The target is a four helix bundle protein from an Acidobacteriota bacterium.

Target sequence: MQQTKLTLSGKPFDIHERLLLFACDIVRVTQFLHTRGPIGRRLSYQILDAGTSVGSNVEEADGASSHKDFIAKNRIALKEAKETRFRLRVCQRTRLLSPEFDSVVLESDELVRIIGKIVHNARRNAIANGR

Starting minibinder sequence: TREELEQALVDLILSPADEDEEPDPENRTLFESDEFFREHRGYEEMTVEELEEALQYYKDLFNR

In silico complex, binder last:
């Protein structure tokens, strides 16, 4: 049985658990944004869609049928992570989000960097190893 | 040492994918604040073994 922490810190460091916890935090973000008027509600739908899709795409990449498919699925996850990060930053900068959500914004940026490195290095490894 | 492991993990995760990656100037202060990063990741609460496991995990993740 696996226990899930509510914080973005520490454990588990497994990328799939981080992305699951991130998706849970995205739900909390969107619930909060939903109370912030029509602009907050509009942004909440976009953040929910993209923010919860990052983890599912990374999981699909682990089940990829080829290394090329692995790269392609992680590139989709990267796109969704970048969309999520941008919109979260907009909400932060306009104060639609309170400071209690700063850790979610930070996590979104870190996940972009992690997935970006997965994609970049997998492409380099495909050349080096003929994968 | 613990401090070396924490710094290695921070460097591995926060470094750009390549040297030409475009930095986001709006996030620059957060990235340059090791204190903020450590606070939100709980490195200070991890054992040395957990830090070693995390470091190896990300090295492997980035080599797939």
């Amino acid at each position: 049985m696996q226990q899930t922490k509510l914080t973005l810190s520490g454990k588990p460091f497994d990328i799939h658990e981080r992305l699951l916890l991130f998706a849970c935090d995205i739900v909390r973000v969107t619930q909060f944004l939903h109370t912030r008027g029509p602009i907050g509600r509009r942004l909440s739908y976009q953040i929910l869609d993209a923010g919860t899709s990052v983890g599912s795409n990374v999981e699909e990449a682990d089940g990829a049928s080829s290394h090329k498919d692995f790269i392609a699925k992680n590139r989709i996850a990267l796109k969704e992570a970048k969309e999520t990060r941008f919109r979260l930053r907009v909400c932060q900068r306009t104060r639609l989000l309170s400071p209690e959500f700063d850790s979610v914004v930070l996590e979104s940026d870190e996940l972009v960097r992690i997935i970006g490195k997965i994609v970049h290095n997998a492409r380099r490894n495909a050349i080096a190893n003929g994968r | 040492t613990r401090e070396e492991l924490e710094q290695a993990l921070v460097d591995l995760i926060l470094s750009p994918a390549d040297e030409d990656e475009e930095p986001d100037p709006e996030n620059r202060t957060l990235f340059e604040s090791d204190e903020f990063f450590r606070e939100h990741r709980g490195y200070e609460e991890m054992t040395v073994e957990e830090l070693e496991e995390a470091l190896q995990y990300y090295k492997d993740l980035f080599n797939r």

Every effect comes from comparing predicted interfaces, so structures and outcomes alike are computed, not measured.

## Mutant 1

Giving the binder threonine in place of Ile13 and aspartate in place of Asn27 is predicted to leave affinity about the same. Thr13 still touches target Ile114 but lets go of Glu110 and Lys117, while Asp27 adds a salt bridge to target Arg89. The binder shifts, breaking its Glu50 salt bridge to target Lys11, so gains and losses may cancel. The starting design remains the incumbent, the best so far.

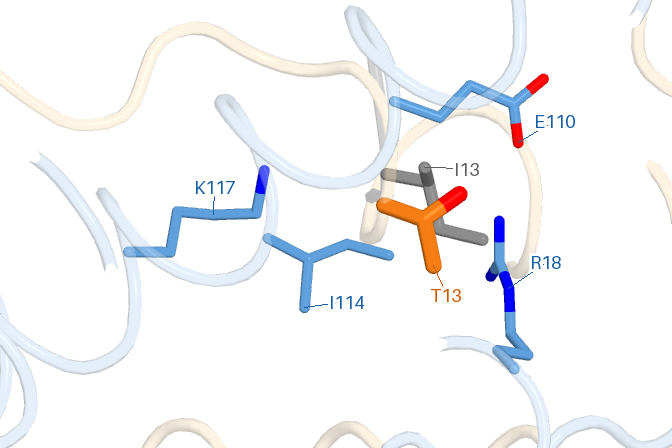
Threonine (orange) in place of binder Ile13 (gray), with target Glu110, Ile114 and Lys117 in blue. In every panel, a dashed line is a polar contact in that particular model; only those that persist from model to model count as bonds in the text.

## Mutant 2

With tyrosine in place of Leu12 and lysine in place of Arg41, predicted binding weakens. In the incumbent, Leu12's backbone hydrogen-bonds to target Lys117, and Arg41 pairs with target Glu107 and Glu110. The mutant cannot be placed reliably, so contacts do not explain the drop.

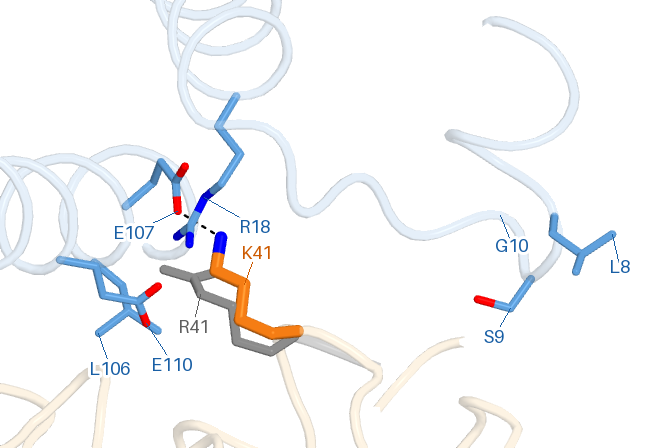
Lysine in place of binder Arg41, with target Arg18, Glu107 and Glu110.

## Mutant 3

For glycine in place of Leu30 and leucine in place of Tyr57, the computed binding outlook is likely neutral. Binder position 30 has no lasting contact either way. Leu57 still leans on target Phe13 but loses tyrosine's hydrogen bonds to Asp14 and the Ile15 backbone. The binder resettles, and new hydrogen bonds to target Arg85, Glu110 and Lys117 may compensate.

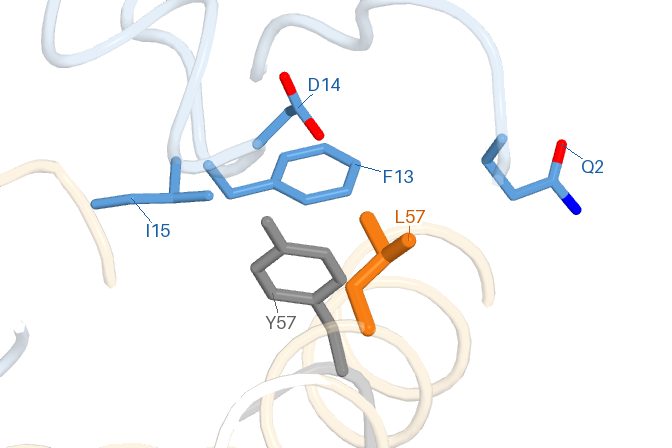
Leucine in place of binder Tyr57, with target Phe13, Asp14 and Ile15.

## Mutant 4

The mutant with aspartate in place of Leu12, glutamine in place of Pro16 and tryptophan in place of Tyr57 is expected to bind less avidly than the incumbent. Pro16 only grazes target Arg113, whereas Tyr57 fits against target Phe13 and Asp14. A bulkier ring may suit that spot poorly, but the mutant's placement is uncertain and no swap is isolated.

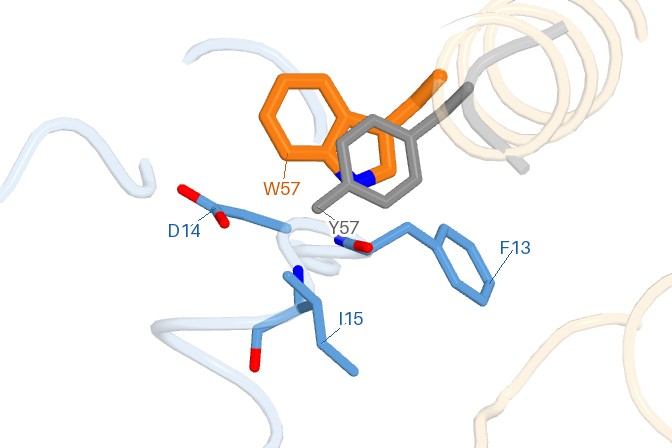
Tryptophan in place of binder Tyr57, with target Phe13, Asp14 and Ile15.

## Mutant 5

Incorporating alanine in place of Leu14 and glutamine in place of Arg41 leaves predicted affinity essentially unaltered. Ala14 keeps the backbone hydrogen bond to target Arg113 but no longer reaches Glu110. Gln41 trades salt bridges for hydrogen bonds to target Glu107 and Glu110, and also bonds to Arg18. Removing a positive charge beside that target arginine may offset the lost ion pairs.

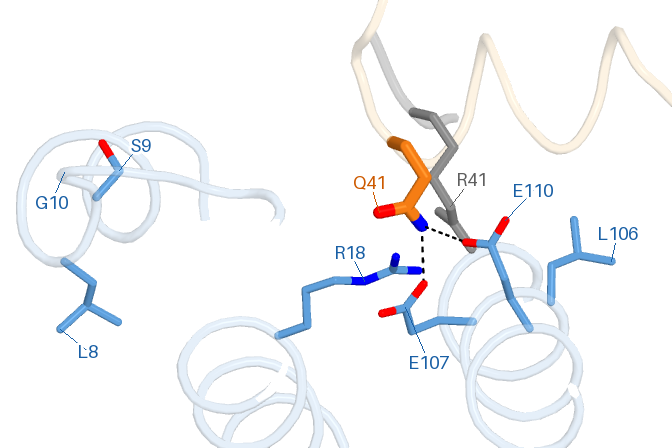
Glutamine in place of binder Arg41, with target Arg18, Glu107 and Glu110.

## Mutant 6

With tryptophan in place of both Asn27 and Glu53, and asparagine in place of Phe37, modelled binding holds steady. In a shifted pose, Trp27 extends beyond target Arg89 to Val105, Leu106 and Asp109, and Trp53 reaches target Lys5 as well as Phe13. Asn37 gives up target Glu110 and binder Glu50 loses its salt bridge, perhaps cancelling the added packing.

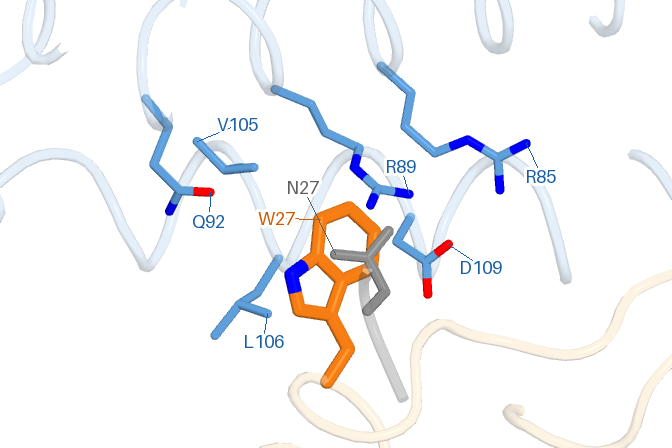
Tryptophan in place of binder Asn27, with target Arg89, Val105, Leu106 and Asp109.

## Mutant 7

For tyrosine in place of His40, threonine in place of Arg41 and serine in place of Tyr57, the predicted binding outlook is likely negative. The original residues meet target Ser103, the Glu107/Glu110 pair and the Phe13 loop, respectively. Threonine and serine may be too short to do the same, though no dependable pose confirms this.

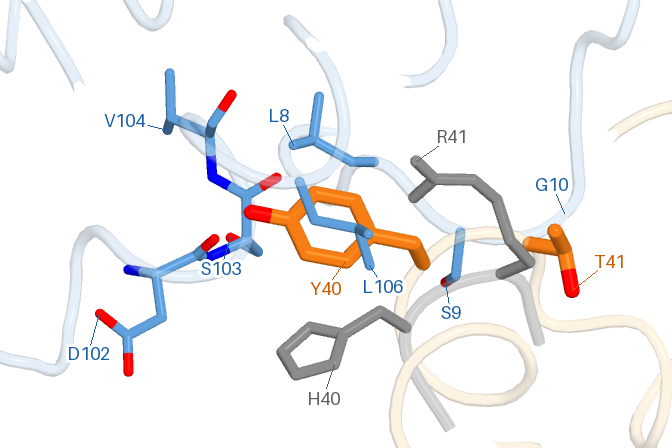
Threonine in place of binder Arg41 and tyrosine in place of His40, overlaid on the incumbent's pose, with target Ser9, Ser103 and Leu106.

## Mutant 8

The mutant with glutamate in place of Asp18, lysine in place of Glu53 and arginine in place of Tyr57 is predicted to bind less avidly than the incumbent. Asp18 rests on target His120, while the other two originals touch target Phe13. Added positive charge may be unwelcome near target Lys11 and Arg18, but the new geometry is unresolved.

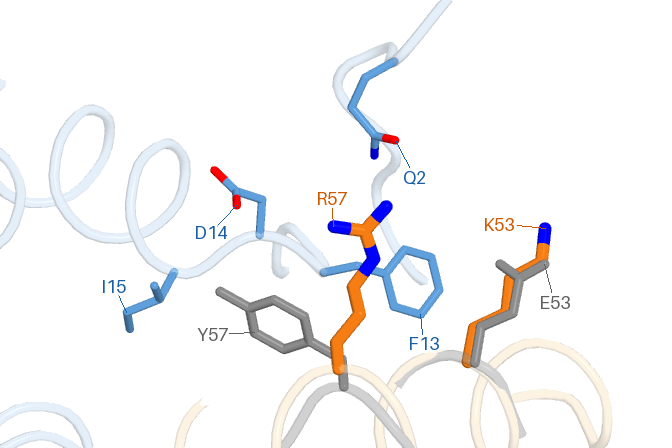
Arginine in place of binder Tyr57 and lysine in place of Glu53, with target Phe13, Asp14 and Ile15.

## Mutant 9

Incorporating phenylalanine in place of each of Asp18, Glu53 and Tyr58 is predicted to reduce affinity sharply. Tyr58 lies against target Phe13 and Ile114 and hydrogen-bonds to Arg18 and the Phe13 backbone. Phenylalanine lacks the hydroxyl for those bonds, a plausible cost, although combined swaps and an unreliable pose leave the cause open.

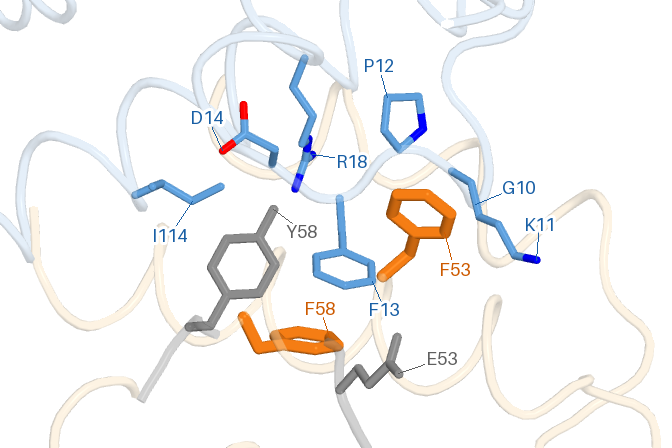
Phenylalanine in place of binder Tyr58 and Glu53, overlaid on the incumbent's pose, with target Phe13, Arg18 and Ile114.

## Mutant 10

With glutamine in place of both Arg2 and Phe36, predicted binding improves greatly. Binder position 2 has no stable contact before or after, and Gln36 merely brushes target Leu106, where the phenyl ring used to rest. The gain may come from the accompanying shift: binder Ser15 and Thr29 gain hydrogen bonds to target Lys117 and Asp109, respectively, and binder Leu30 meets target Arg89, though the salt bridge to target Lys11 goes. Both swaps carry forward in the new incumbent.

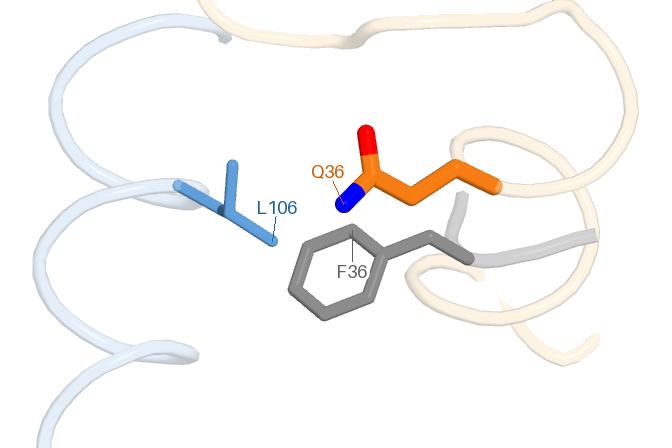
Glutamine in place of binder Phe36, with target Leu106.

## Mutant 11

For lysine in place of Leu14 and glutamine in place of Arg28, the modelled binding outlook is likely negative. Lys14 keeps the backbone bond to target Arg113, but its charge may be repelled there. Gln28 loses a faint contact with target Asp109. Elsewhere, binder Phe31 leaves target Glu110, and binder His40 loses its backbone bond to target Lys11.

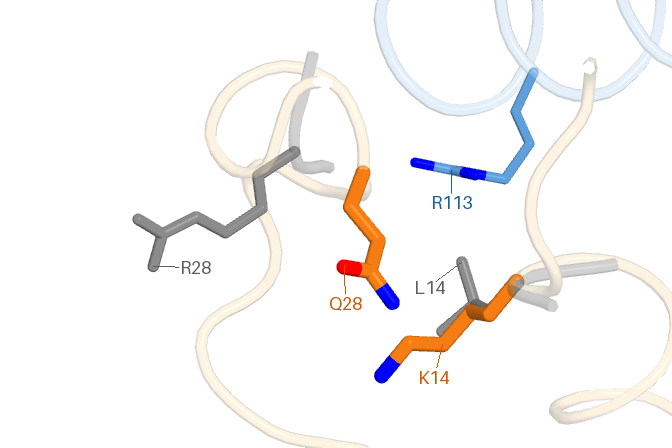
Lysine in place of binder Leu14 and glutamine in place of Arg28, with target Arg113.

## Mutant 12

The mutant with threonine in place of Asn27 and serine in place of Glu45 is expected to bind about as well as the incumbent. Asn27 only skims target Arg113, as Glu45 does target Leu8 and Ser9. Neither replacement holds a contact, but there seems little to lose. The incumbent stays.

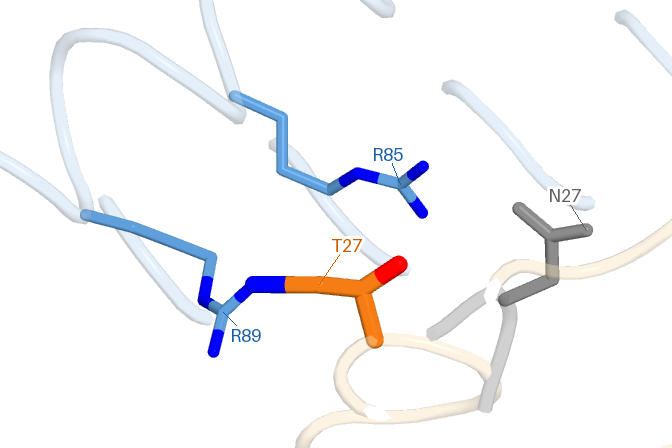
Threonine in place of binder Asn27, with the old binder overlaid on the new pose, beside target Arg85 and Arg89.

## Mutant 13

Incorporating methionine in place of Ile13, proline in place of Glu19 and tyrosine in place of Glu45 is predicted to boost affinity. Met13 keeps the backbone bond to target Lys117 and settles against hydrophobic Ile114 instead of charged Glu110. That match may help, although binder Thr13 also touches it in Mutant 1 without a net gain. Pro19 grazes target His120 and may stiffen its own loop, while Tyr45 remains peripheral. No swap earns sole credit, and all three pass into the new incumbent.

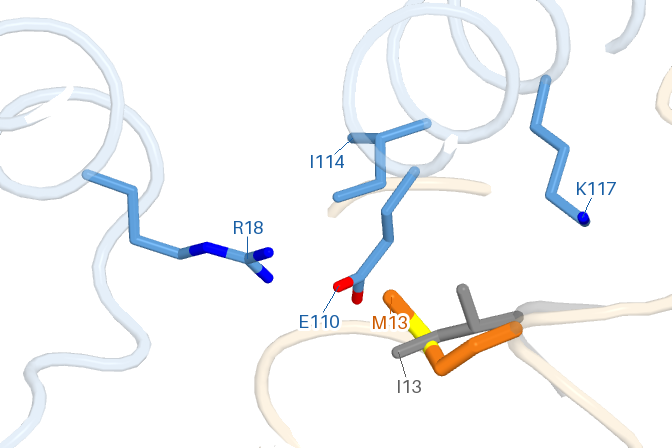
Methionine in place of binder Ile13, with target Glu110, Ile114 and Lys117.

## Mutant 14

With tyrosine in place of both Phe31 and His40, and alanine in place of Tyr57, computed binding weakens severely. In the incumbent, Phe31 covers target Leu106 and Glu110, His40 hydrogen-bonds to target Glu107, and Tyr57 holds the target's Phe13 loop. Disturbing them together may be too much, but no trustworthy pose emerges.

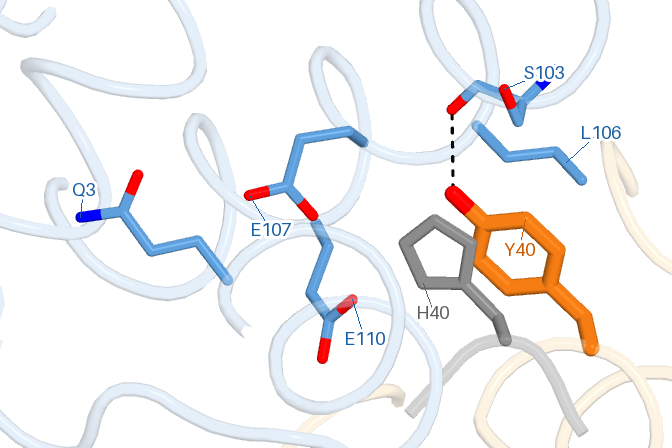
Tyrosine in place of binder His40, with target Ser103, Leu106 and Glu107.

## Mutant 15

For alanine in place of Tyr58 and tyrosine in place of Phe62, the predicted binding outlook is likely negative. Tyr62 preserves the contacts with target Ile114, Lys117, Ile118 and Asn121. Ala58 loses target Phe13, Arg18 and Ile114 altogether, making it the likelier cause.

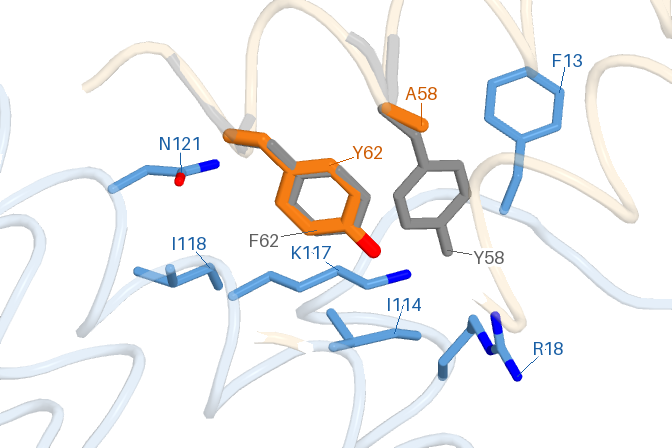
Tyrosine in place of binder Phe62 and alanine in place of Tyr58, with target Phe13, Arg18, Ile114 and Ile118.

## Mutant 16

The mutant with leucine in place of both Asp24 and Phe31, and glutamine in place of Glu53, is expected to bind far less avidly than the incumbent. Leu24 newly meets target Arg85 and Asp109, but Leu31 loses target Leu106 and Glu110, and Gln53 scarcely reaches target Phe13. Binder Thr29 and Leu30 also lose their hydrogen bonds to target Asp109, suggesting that their loop is unseated.

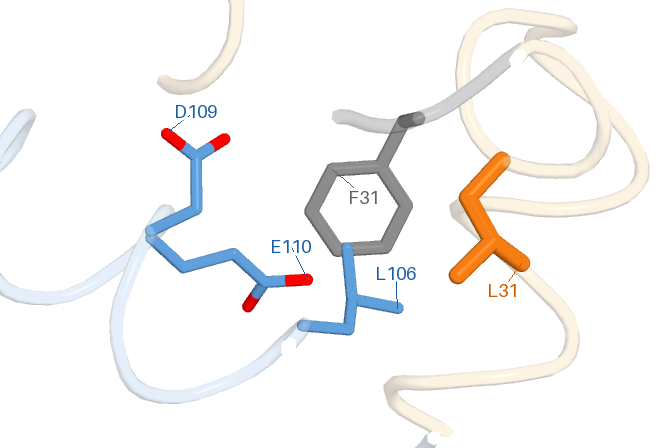
Leucine in place of binder Phe31, with target Leu106, Asp109 and Glu110.

## What the predictions favor

The overall best is Mutant 13, predicted to bind far better than the start. It carries Gln2, Met13, Pro19, Gln36 and Tyr45.

Final sequence: TQEELEQALVDLMLSPADPDEEPDPENRTLFESDEQFREHRGYEYMTVEELEEALQYYKDLFNR

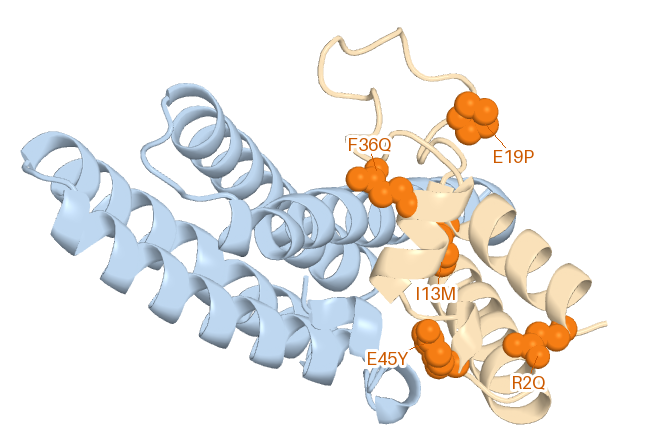
The whole final complex, with the target pale blue, the binder pale orange and side chains changed from the start as orange spheres.

The predictions favor a binder helix that covers target Phe13, Ile15, Ile114 and Ile118 with large side chains, here binder Tyr57, Tyr58, Leu61 and Phe62. Position 58 appears to want both ring and hydroxyl. At 57, leucine is tolerated in one combination, while mutants carrying tryptophan, serine, arginine or alanine fare worse.

Along the target's Leu106 to Glu110 stretch, the favored binder offers aromatic Phe31 and hydrogen-bonding Thr29 and His40, with no need for a ring at 36. Binder Met13 adds hydrophobic contact, and the backbone at 12, 13 and 15 holds target Lys117. Binder position 41 accepts arginine or, in the starting pose, glutamine.

The predictions argue against replacing binder Tyr58 or Phe31, putting tyrosine at 40, or adding positive charge near target Phe13 or Arg113. Every mutant combines swaps, so each of these preferences remains an inference.